# Minibinder edits against a Katanobacteria response regulator receiver protein

Target sequence: MTKKCILIIEDEPDILMLYKEFLAGAGFDVTTATNGEEGLTKIQEKKYDLILMDVMMPKVDGLGVLQTLKDAGKKIPTIVMLSNLSHDEAVKEALALGAKDYVIKSEVNPDQLLEKIKKYLD

Starting binder sequence: MNKEERKKRAFELMEILEELNEKLEKVLENDPDELSKVITPEEAKELIKASFEAIREEKDEELVKELYEYLWNFVVLMQMIRKAKKEKKEKQ

Modelled complex:
């Protein structure tokens, strides 16, 4: 039985630790990155079953990651945006760039997040 | 730590988080610069650490879910306030 591998790209240490501990406790193999540049490096090094990515990050932000992957011409991995940003333009842009979904952190609890991501892991 | 001590700690943490979350909602709504009046970065780190320790030690699944929900709300509110402060600063 093979654990599903999740990459979490989030610049806030406390949020990153919360998601890592929660998802690891739910049985996932969790890798972390603290900004878009680190996230892109890890995407190039390994294939993940799911990527959870915040929009607002230093260096390369979440939309910048999506744009970079699109410009590279490779198949976009399964990316779900997990962000506090609720602005309609950011949502539309992320989805247009190939994100599978956009989840507002303040609108879901941990169990709801698990329910939402499970459909992208099967 | 025995069952009663773990449960007491979990309830104490939830009470602290509940009170803080109410204050943080008002900070986010009114003035993000007032975050330091509610909690310092050091205090937040200690509260998060203590909450994770309680979650890992508690065996009552319903209590764990409840504590996780309070902690989740706290961490998300903190991030929202910090980002609102940064956005306000960048406009100046």
């Amino acid at each position: 039985m093979t654990k599903k591998c999740i990459l979490i790209i989030e610049d806030e240490p406390d949020i990153l630790m919360l998601y890592k501990e929660f998802l690891a406790g739910a049985g996932f193999d969790v890798t972390t990155a603290t900004n878009g540049e680190e996230g892109l490096t890890k995407i190039q090094e390994k294939k993940y079953d799911l990527i959870l990515m915040d929009v607002m990050m230093p260096k390369v932000d979440g939309l910048g990651v999506l744009q970079t992957l699109k410009d590279a011409g490779k198949k976009i991995p399964t990316i779900v945006m997990l962000s506090n940003l609720s602005h309609d333009e950011a949502v539309k842009e992320a989805l247009a760039l190939g994100a599978k979904d956009y989840v507002i952190k303040s609108e879901v609890n941990p169990d709801q997040l698990l329910e939402k991501i499970k459909k992208y892991l099967d | 730590m025995n069952k009663e001590e773990r449960k007491k700690r979990a309830f104490e943490l939830m009470e602290i988080l509940e009170e803080l979350n109410e204050k943080l909602e008002k900070v986010l709504e009114n003035d993000p610069d007032e975050l330091s009046k509610v909690i310092t970065p050091e205090e937040a780190k200690e509260l998060i650490k203590a909450s994770f320790e309680a979650i890992r030690e508690e065996k009552d699944e319903e209590l764990v879910k409840e504590l996780y929900e309070y902690l989740w709300n706290f961490v998300v509110l903190m991030q929202m306030i910090r980002k609102a402060k940064k956005e306000k600063k960048e406009k100046q």

All structures here are computer models, and every effect on binding is predicted from them rather than measured.

## Arginine 82 to valine

The binder's Arg82, on helix 4, forms salt bridges with the target's Glu12 and Asp14. Changing it to valine is predicted to leave the complex about as stable as before. Val82 makes no lasting contact, which suggests that these bridges add little here. The starting binder remains the best design so far.

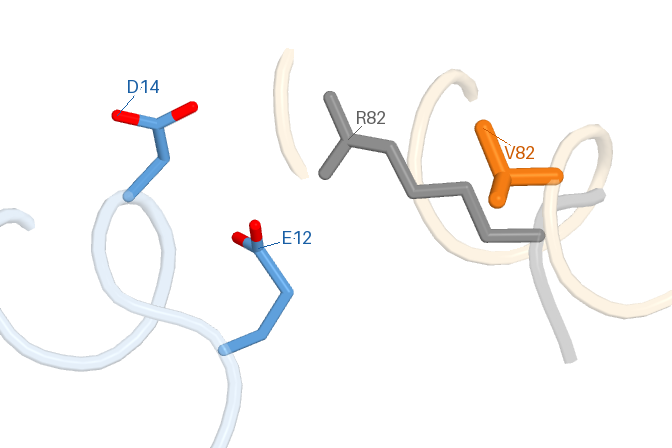
Arginine 82 to valine near Glu12 and Asp14, with the old side chain gray, the new one orange and target residues blue. In every panel, a dashed line is a polar contact in that particular model; the text counts only contacts that most of the models share.

## Glutamate 69 to serine and leucine 71 to glutamate

On binder helix 4, Glu69 grazes the target's Asn109 and Leu71 rests against its Leu18. Together, the edits presumably make the binder inferior to the best design so far, and both are dropped. The model finds no reliable placement for it. A charge beside nonpolar Leu18 is a plausible cause, though neither edit is tested alone.

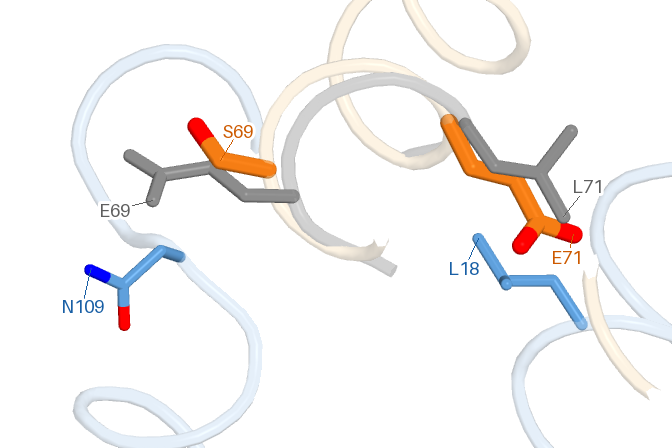
Glutamate 69 to serine and leucine 71 to glutamate, with target Leu18 and Asn109.

## Lysine 45 to arginine and lysine 83 to arginine

Binder Lys45, on helix 3, has no stable target contact. Lys83, on helix 4, forms a salt bridge with target Asp54, lies against Met56 and hydrogen-bonds to its backbone. With both edits, predicted affinity improves, and this becomes the best design so far.

Arg45 still holds no contact. Arg83 bridges both Asp11 and Asp54 and keeps the backbone bond, though it sits near the target's positive Lys105. Elsewhere, binder Gln79 loses its hydrogen bond to Asn84, and Arg82 its bridge to Asp14. Arginine's broad charged tip may suit the paired aspartates, but the two edits are not separated.

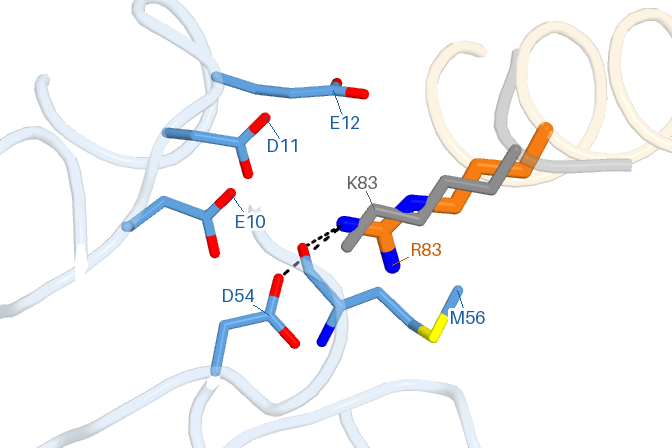
Lysine 83 to arginine, with target Glu10, Asp11, Glu12, Asp54 and Met56.

## Valine 75 to leucine

Binder Val75, on helix 4, sits against Asp14, Ile15 and Leu18 of a target helix. With leucine there, binding is expected to increase greatly over the best design so far, and the edit is kept. Leu75 touches the same residues, so its extra carbon and longer reach probably fill this largely nonpolar patch more snugly.

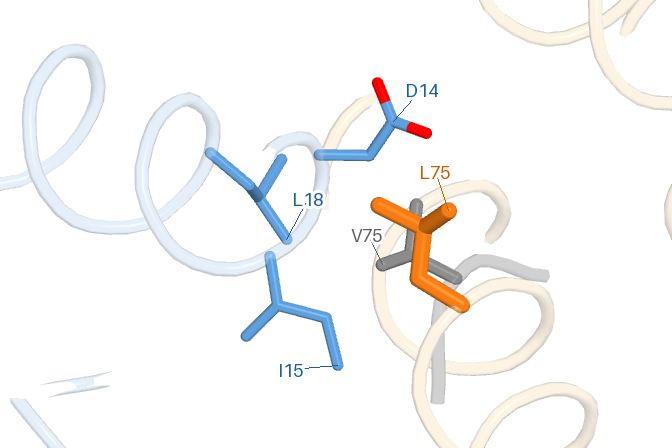
Valine 75 to leucine, with target Asp14, Ile15 and Leu18.

## Phenylalanine 52 to asparagine

From helix 3, binder Phe52 covers the target's Met17, Leu18 and Glu21. Asparagine here is a large predicted setback and is not kept. Asn52 only brushes Leu18 and Glu21, and binder Glu69 loses a contact with target Pro110. A small polar group seems unable to replace the ring's broad hydrophobic face.

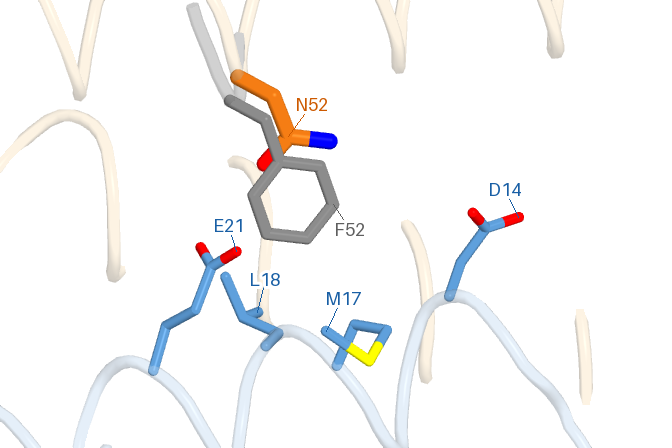
Phenylalanine 52 to asparagine, with target Asp14, Met17, Leu18 and Glu21.

## Leucine 75 to tyrosine

Binder Leu75 contacts the target's Asp14, Ile15 and Leu18. Tyrosine in its place strongly destabilizes the modelled complex, so leucine stays. No dependable binding arrangement emerges, perhaps because the rigid ring is too bulky for the space.

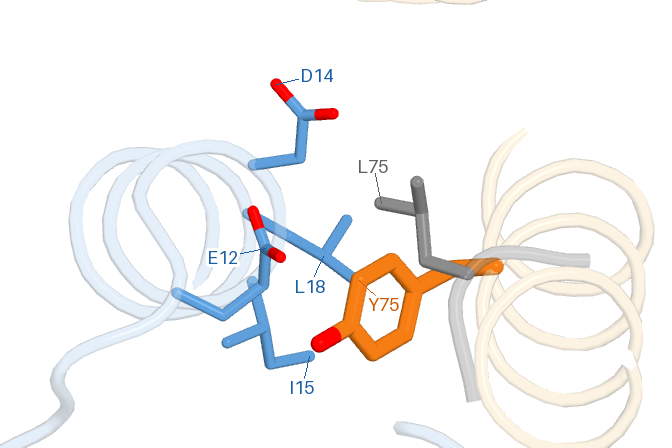
Leucine 75 to tyrosine, with target Glu12, Asp14, Ile15 and Leu18.

## Arginine 82 to tyrosine

Binder Arg82 now forms a salt bridge only with target Glu12. Tyrosine presumably makes the binder far inferior to the best design so far, and is set aside. Tyr82 finds no lasting partner, and binder Met80 loses contact with target Ser106. Since valine gave up the bridges harmlessly in the starting binder, lost charge alone is an unconvincing explanation. The ring's bulk or the intervening edits may matter.

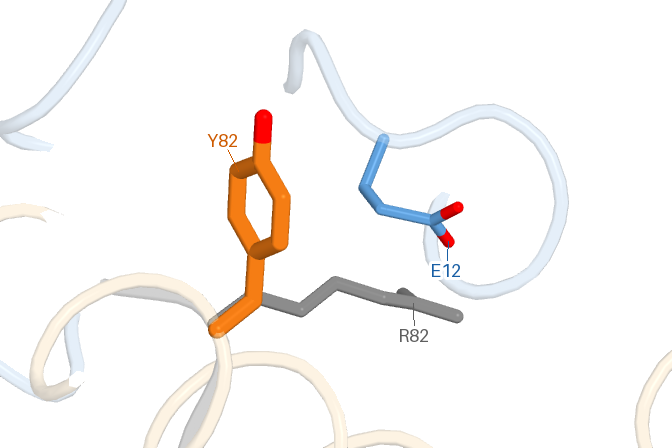
Arginine 82 to tyrosine, with target Glu12.

## Isoleucine 48 to leucine

Binder Ile48, on helix 3, leans on target Asp14. For the leucine variant, computed affinity declines, so isoleucine stays. Leu48 touches the same residue, and the contacts do not explain the loss, although the different branching may alter the fit.

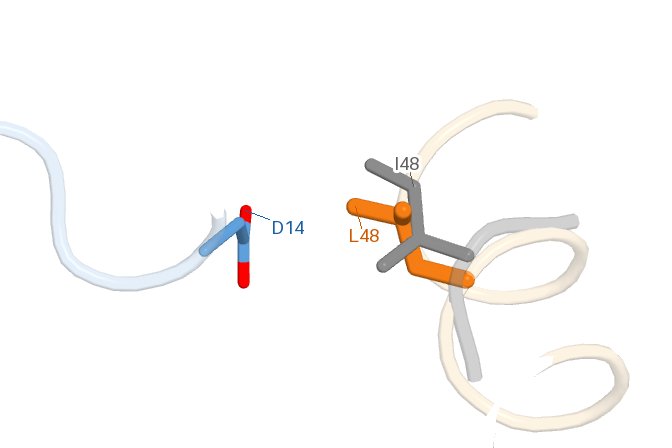
Isoleucine 48 to leucine, with target Asp14.

## Phenylalanine 11 to arginine and proline 41 to glutamate

Neither binder Phe11, on helix 1, nor Pro41, on helix 3, holds a contact with the target. With both edits, binding is expected to stay roughly level with the best design so far, which is retained. The new side chains also form no stable contacts, which probably explains the small effect.

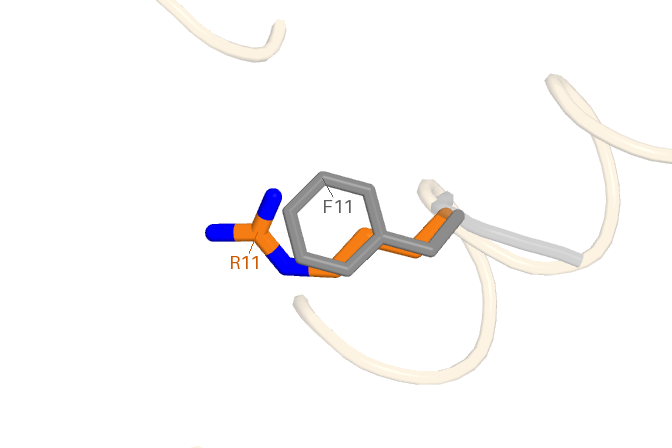
Phenylalanine 11 to arginine, with no target residue close enough to draw.

## Leucine 71 to tryptophan

Binder Leu71 lies against target Leu18. Tryptophan here is a major setback in the predictions and is discarded. The binder can no longer be placed with confidence. Together with the earlier design containing Glu71, this suggests that the site needs modest size as well as nonpolar character.

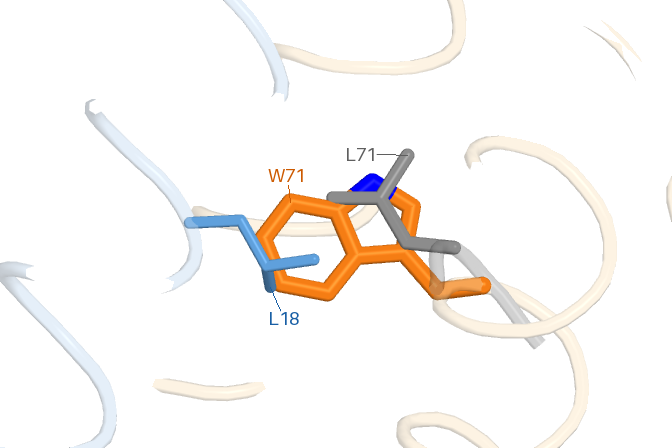
Leucine 71 to tryptophan, with target Leu18.

## Isoleucine 48 to histidine

Binder Ile48 has target Asp14 as its only partner. Histidine is predicted to destabilize the complex greatly, and is not carried forward. His48 keeps the contact and even adds a hydrogen bond to Asp14, so the contacts do not account for the result. As leucine also falls short, isoleucine's particular shape may be what counts.

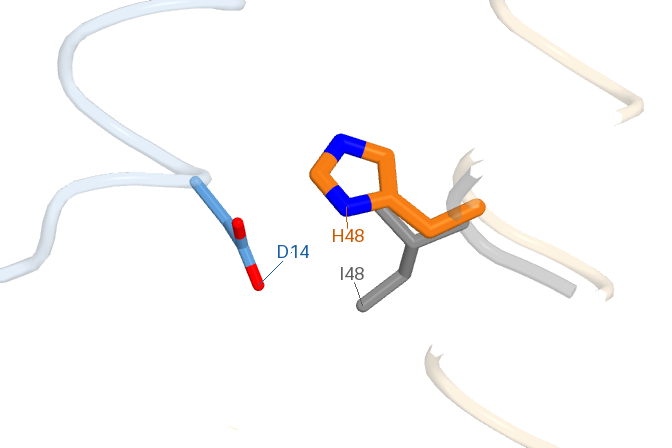
Isoleucine 48 to histidine, with target Asp14.

## Phenylalanine 52 to histidine and arginine 82 to isoleucine

Binder Phe52 spans target Met17, Leu18 and Glu21, while Arg82 pairs with Glu12. These edits presumably leave the binder far inferior to the best design so far, and neither is kept.

The binder shifts on the target. His52 lies against Glu21 and Phe22 and hydrogen-bonds to their backbones, while Ile82 touches Glu12 and Ile15. Binder Arg45 and Lys86 gain salt bridges to Asp14 and Asp11, respectively. However, binder Ile48 leaves Asp14, and Tyr68 and Trp72 both leave Leu18. The new polar contacts probably cannot repay the lost packing on Leu18, though neither edit can be blamed alone.

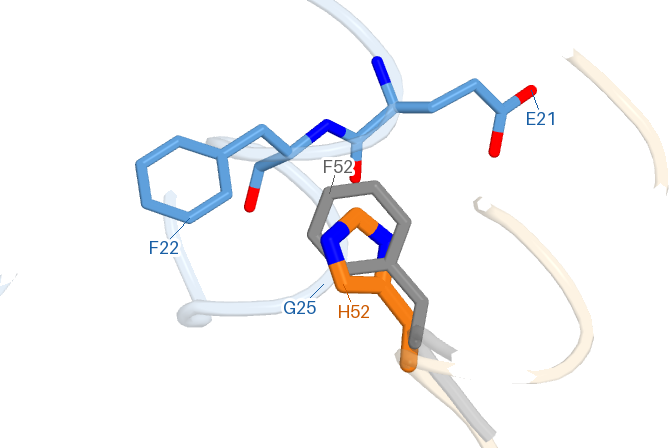
Phenylalanine 52 to histidine, with the old binder laid onto the new pose and target Glu21, Phe22 and Gly25 drawn.

## Tryptophan 72 to histidine

On helix 4, binder Trp72 touches target Leu18, Tyr19, Asn109, Pro110 and Leu113, and hydrogen-bonds to the backbone of Val108. For the histidine variant, predicted affinity improves, making it the best design so far.

His72 keeps the packing on Leu18, Tyr19 and Pro110, gives up the rest, and hydrogen-bonds to Tyr19. Binder Tyr68 regains a hydrogen bond to the backbone of target Phe22, present in the starting design, while Glu69 loses contact with Pro110. The smaller ring may let the helix settle better while giving Tyr19 a polar partner.

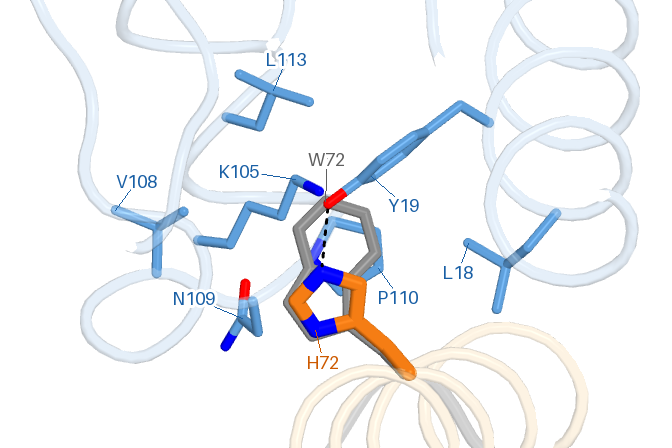
Tryptophan 72 to histidine, with target Leu18, Tyr19, Lys105, Val108, Asn109, Pro110 and Leu113.

## Tyrosine 68 to histidine and glutamate 69 to proline

Binder Tyr68, on helix 4, rests on target Leu18 and Phe22 and hydrogen-bonds to the Phe22 backbone. Glu69 touches target Asn109. With both edits, binding is expected to decrease relative to the best design so far, so they are dropped.

His68 and Pro69 keep the packing, but the hydrogen bond disappears. Binder Phe52 gains contact with Asp14, and Lys65 loses contact with Asp111. The missing bond, proline's strain on the helix, or both could be responsible.

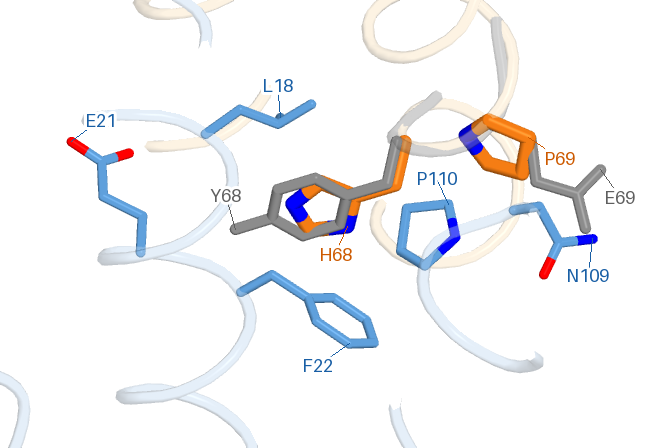
Tyrosine 68 to histidine and glutamate 69 to proline, with target Leu18, Glu21, Phe22, Asn109 and Pro110.

## Leucine 75 to lysine and glutamine 79 to arginine

Binder Leu75 sits on target Asp14, Ile15 and Leu18. One turn along, Gln79 hydrogen-bonds to target Glu10 and Lys105 and touches Glu12 and Ile15. The pair of edits is a large predicted setback and is left behind. The model gives no trustworthy arrangement of the complex. Lysine may bury a charge against nonpolar residues, and arginine may crowd or repel Lys105, but their effects cannot be separated.

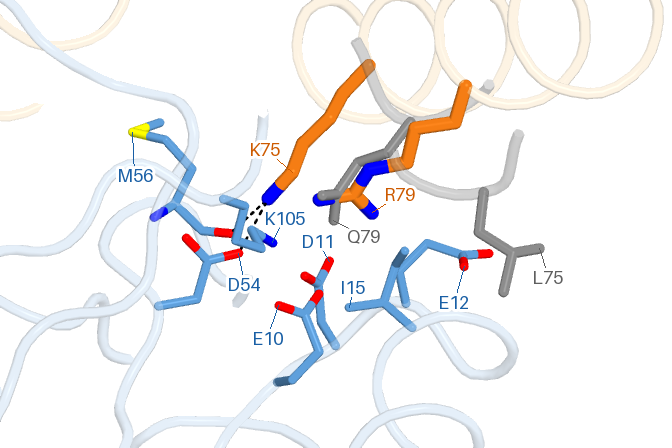
Leucine 75 to lysine and glutamine 79 to arginine, with target Glu10, Asp11, Glu12, Ile15, Asp54, Met56 and Lys105.

## Leucine 75 to alanine

Binder Leu75 reaches target Asp14, Ile15 and Leu18. Shortening it to alanine sharply destabilizes the modelled complex, so leucine stays. Ala75 touches only Ile15, and binder Gln79 loses its own contact with that residue. Alanine and valine appear to underfill a space that tyrosine overfills.

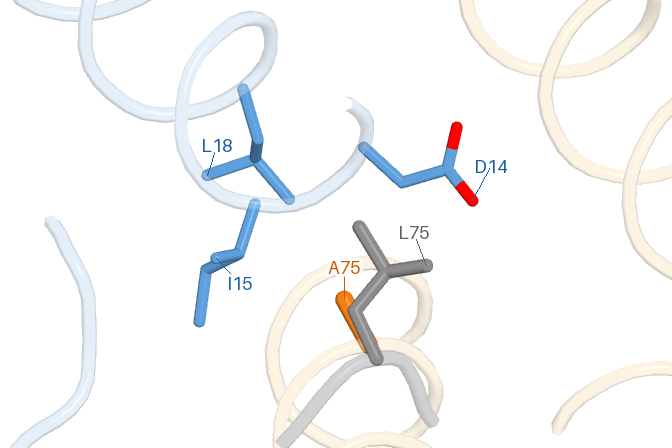
Leucine 75 to alanine, with target Asp14, Ile15 and Leu18.

## The final design

The best design overall carries lysine 45 to arginine, tryptophan 72 to histidine, valine 75 to leucine and lysine 83 to arginine. It is predicted to bind far better than the starting binder, and its interface is modelled with confidence.

Final binder sequence: MNKEERKKRAFELMEILEELNEKLEKVLENDPDELSKVITPEEARELIKASFEAIREEKDEELVKELYEYLHNFLVLMQMIRRAKKEKKEKQ

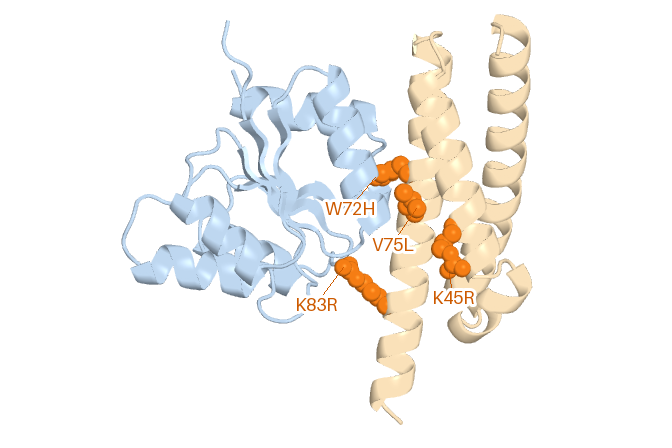
The final complex, with the target pale blue, the binder pale orange and side chains that differ from the start as orange spheres.

## What this target wants from a binder

The predictions favor closely fitted packing from binder helices 3 and 4 onto the target helix bearing Asp14, Ile15, Met17 and Leu18. Leucine is the preferred residue tried at binder positions 71 and 75, phenylalanine at 52 and isoleucine at 48. At 72, a compact ring that hydrogen-bonds to target Tyr19 is favored over tryptophan.

Around this core, the models favor keeping binder Tyr68 against target Phe22, Gln79 bonded to Glu10 and Lys105, and Arg83 at Asp11 and Asp54. The evidence for each comes from paired edits. Binder positions 11 and 41 appear tolerant, and 82 accepts valine in the starting design.

The predictions argue against bulky rings at binder positions 71, 75 and 82, small side chains at 75, polar replacements at 48 and 52, and probably charges facing target Leu18. An added hydrogen bond or salt bridge is not enough on its own, especially when it comes at the cost of packing on Leu18.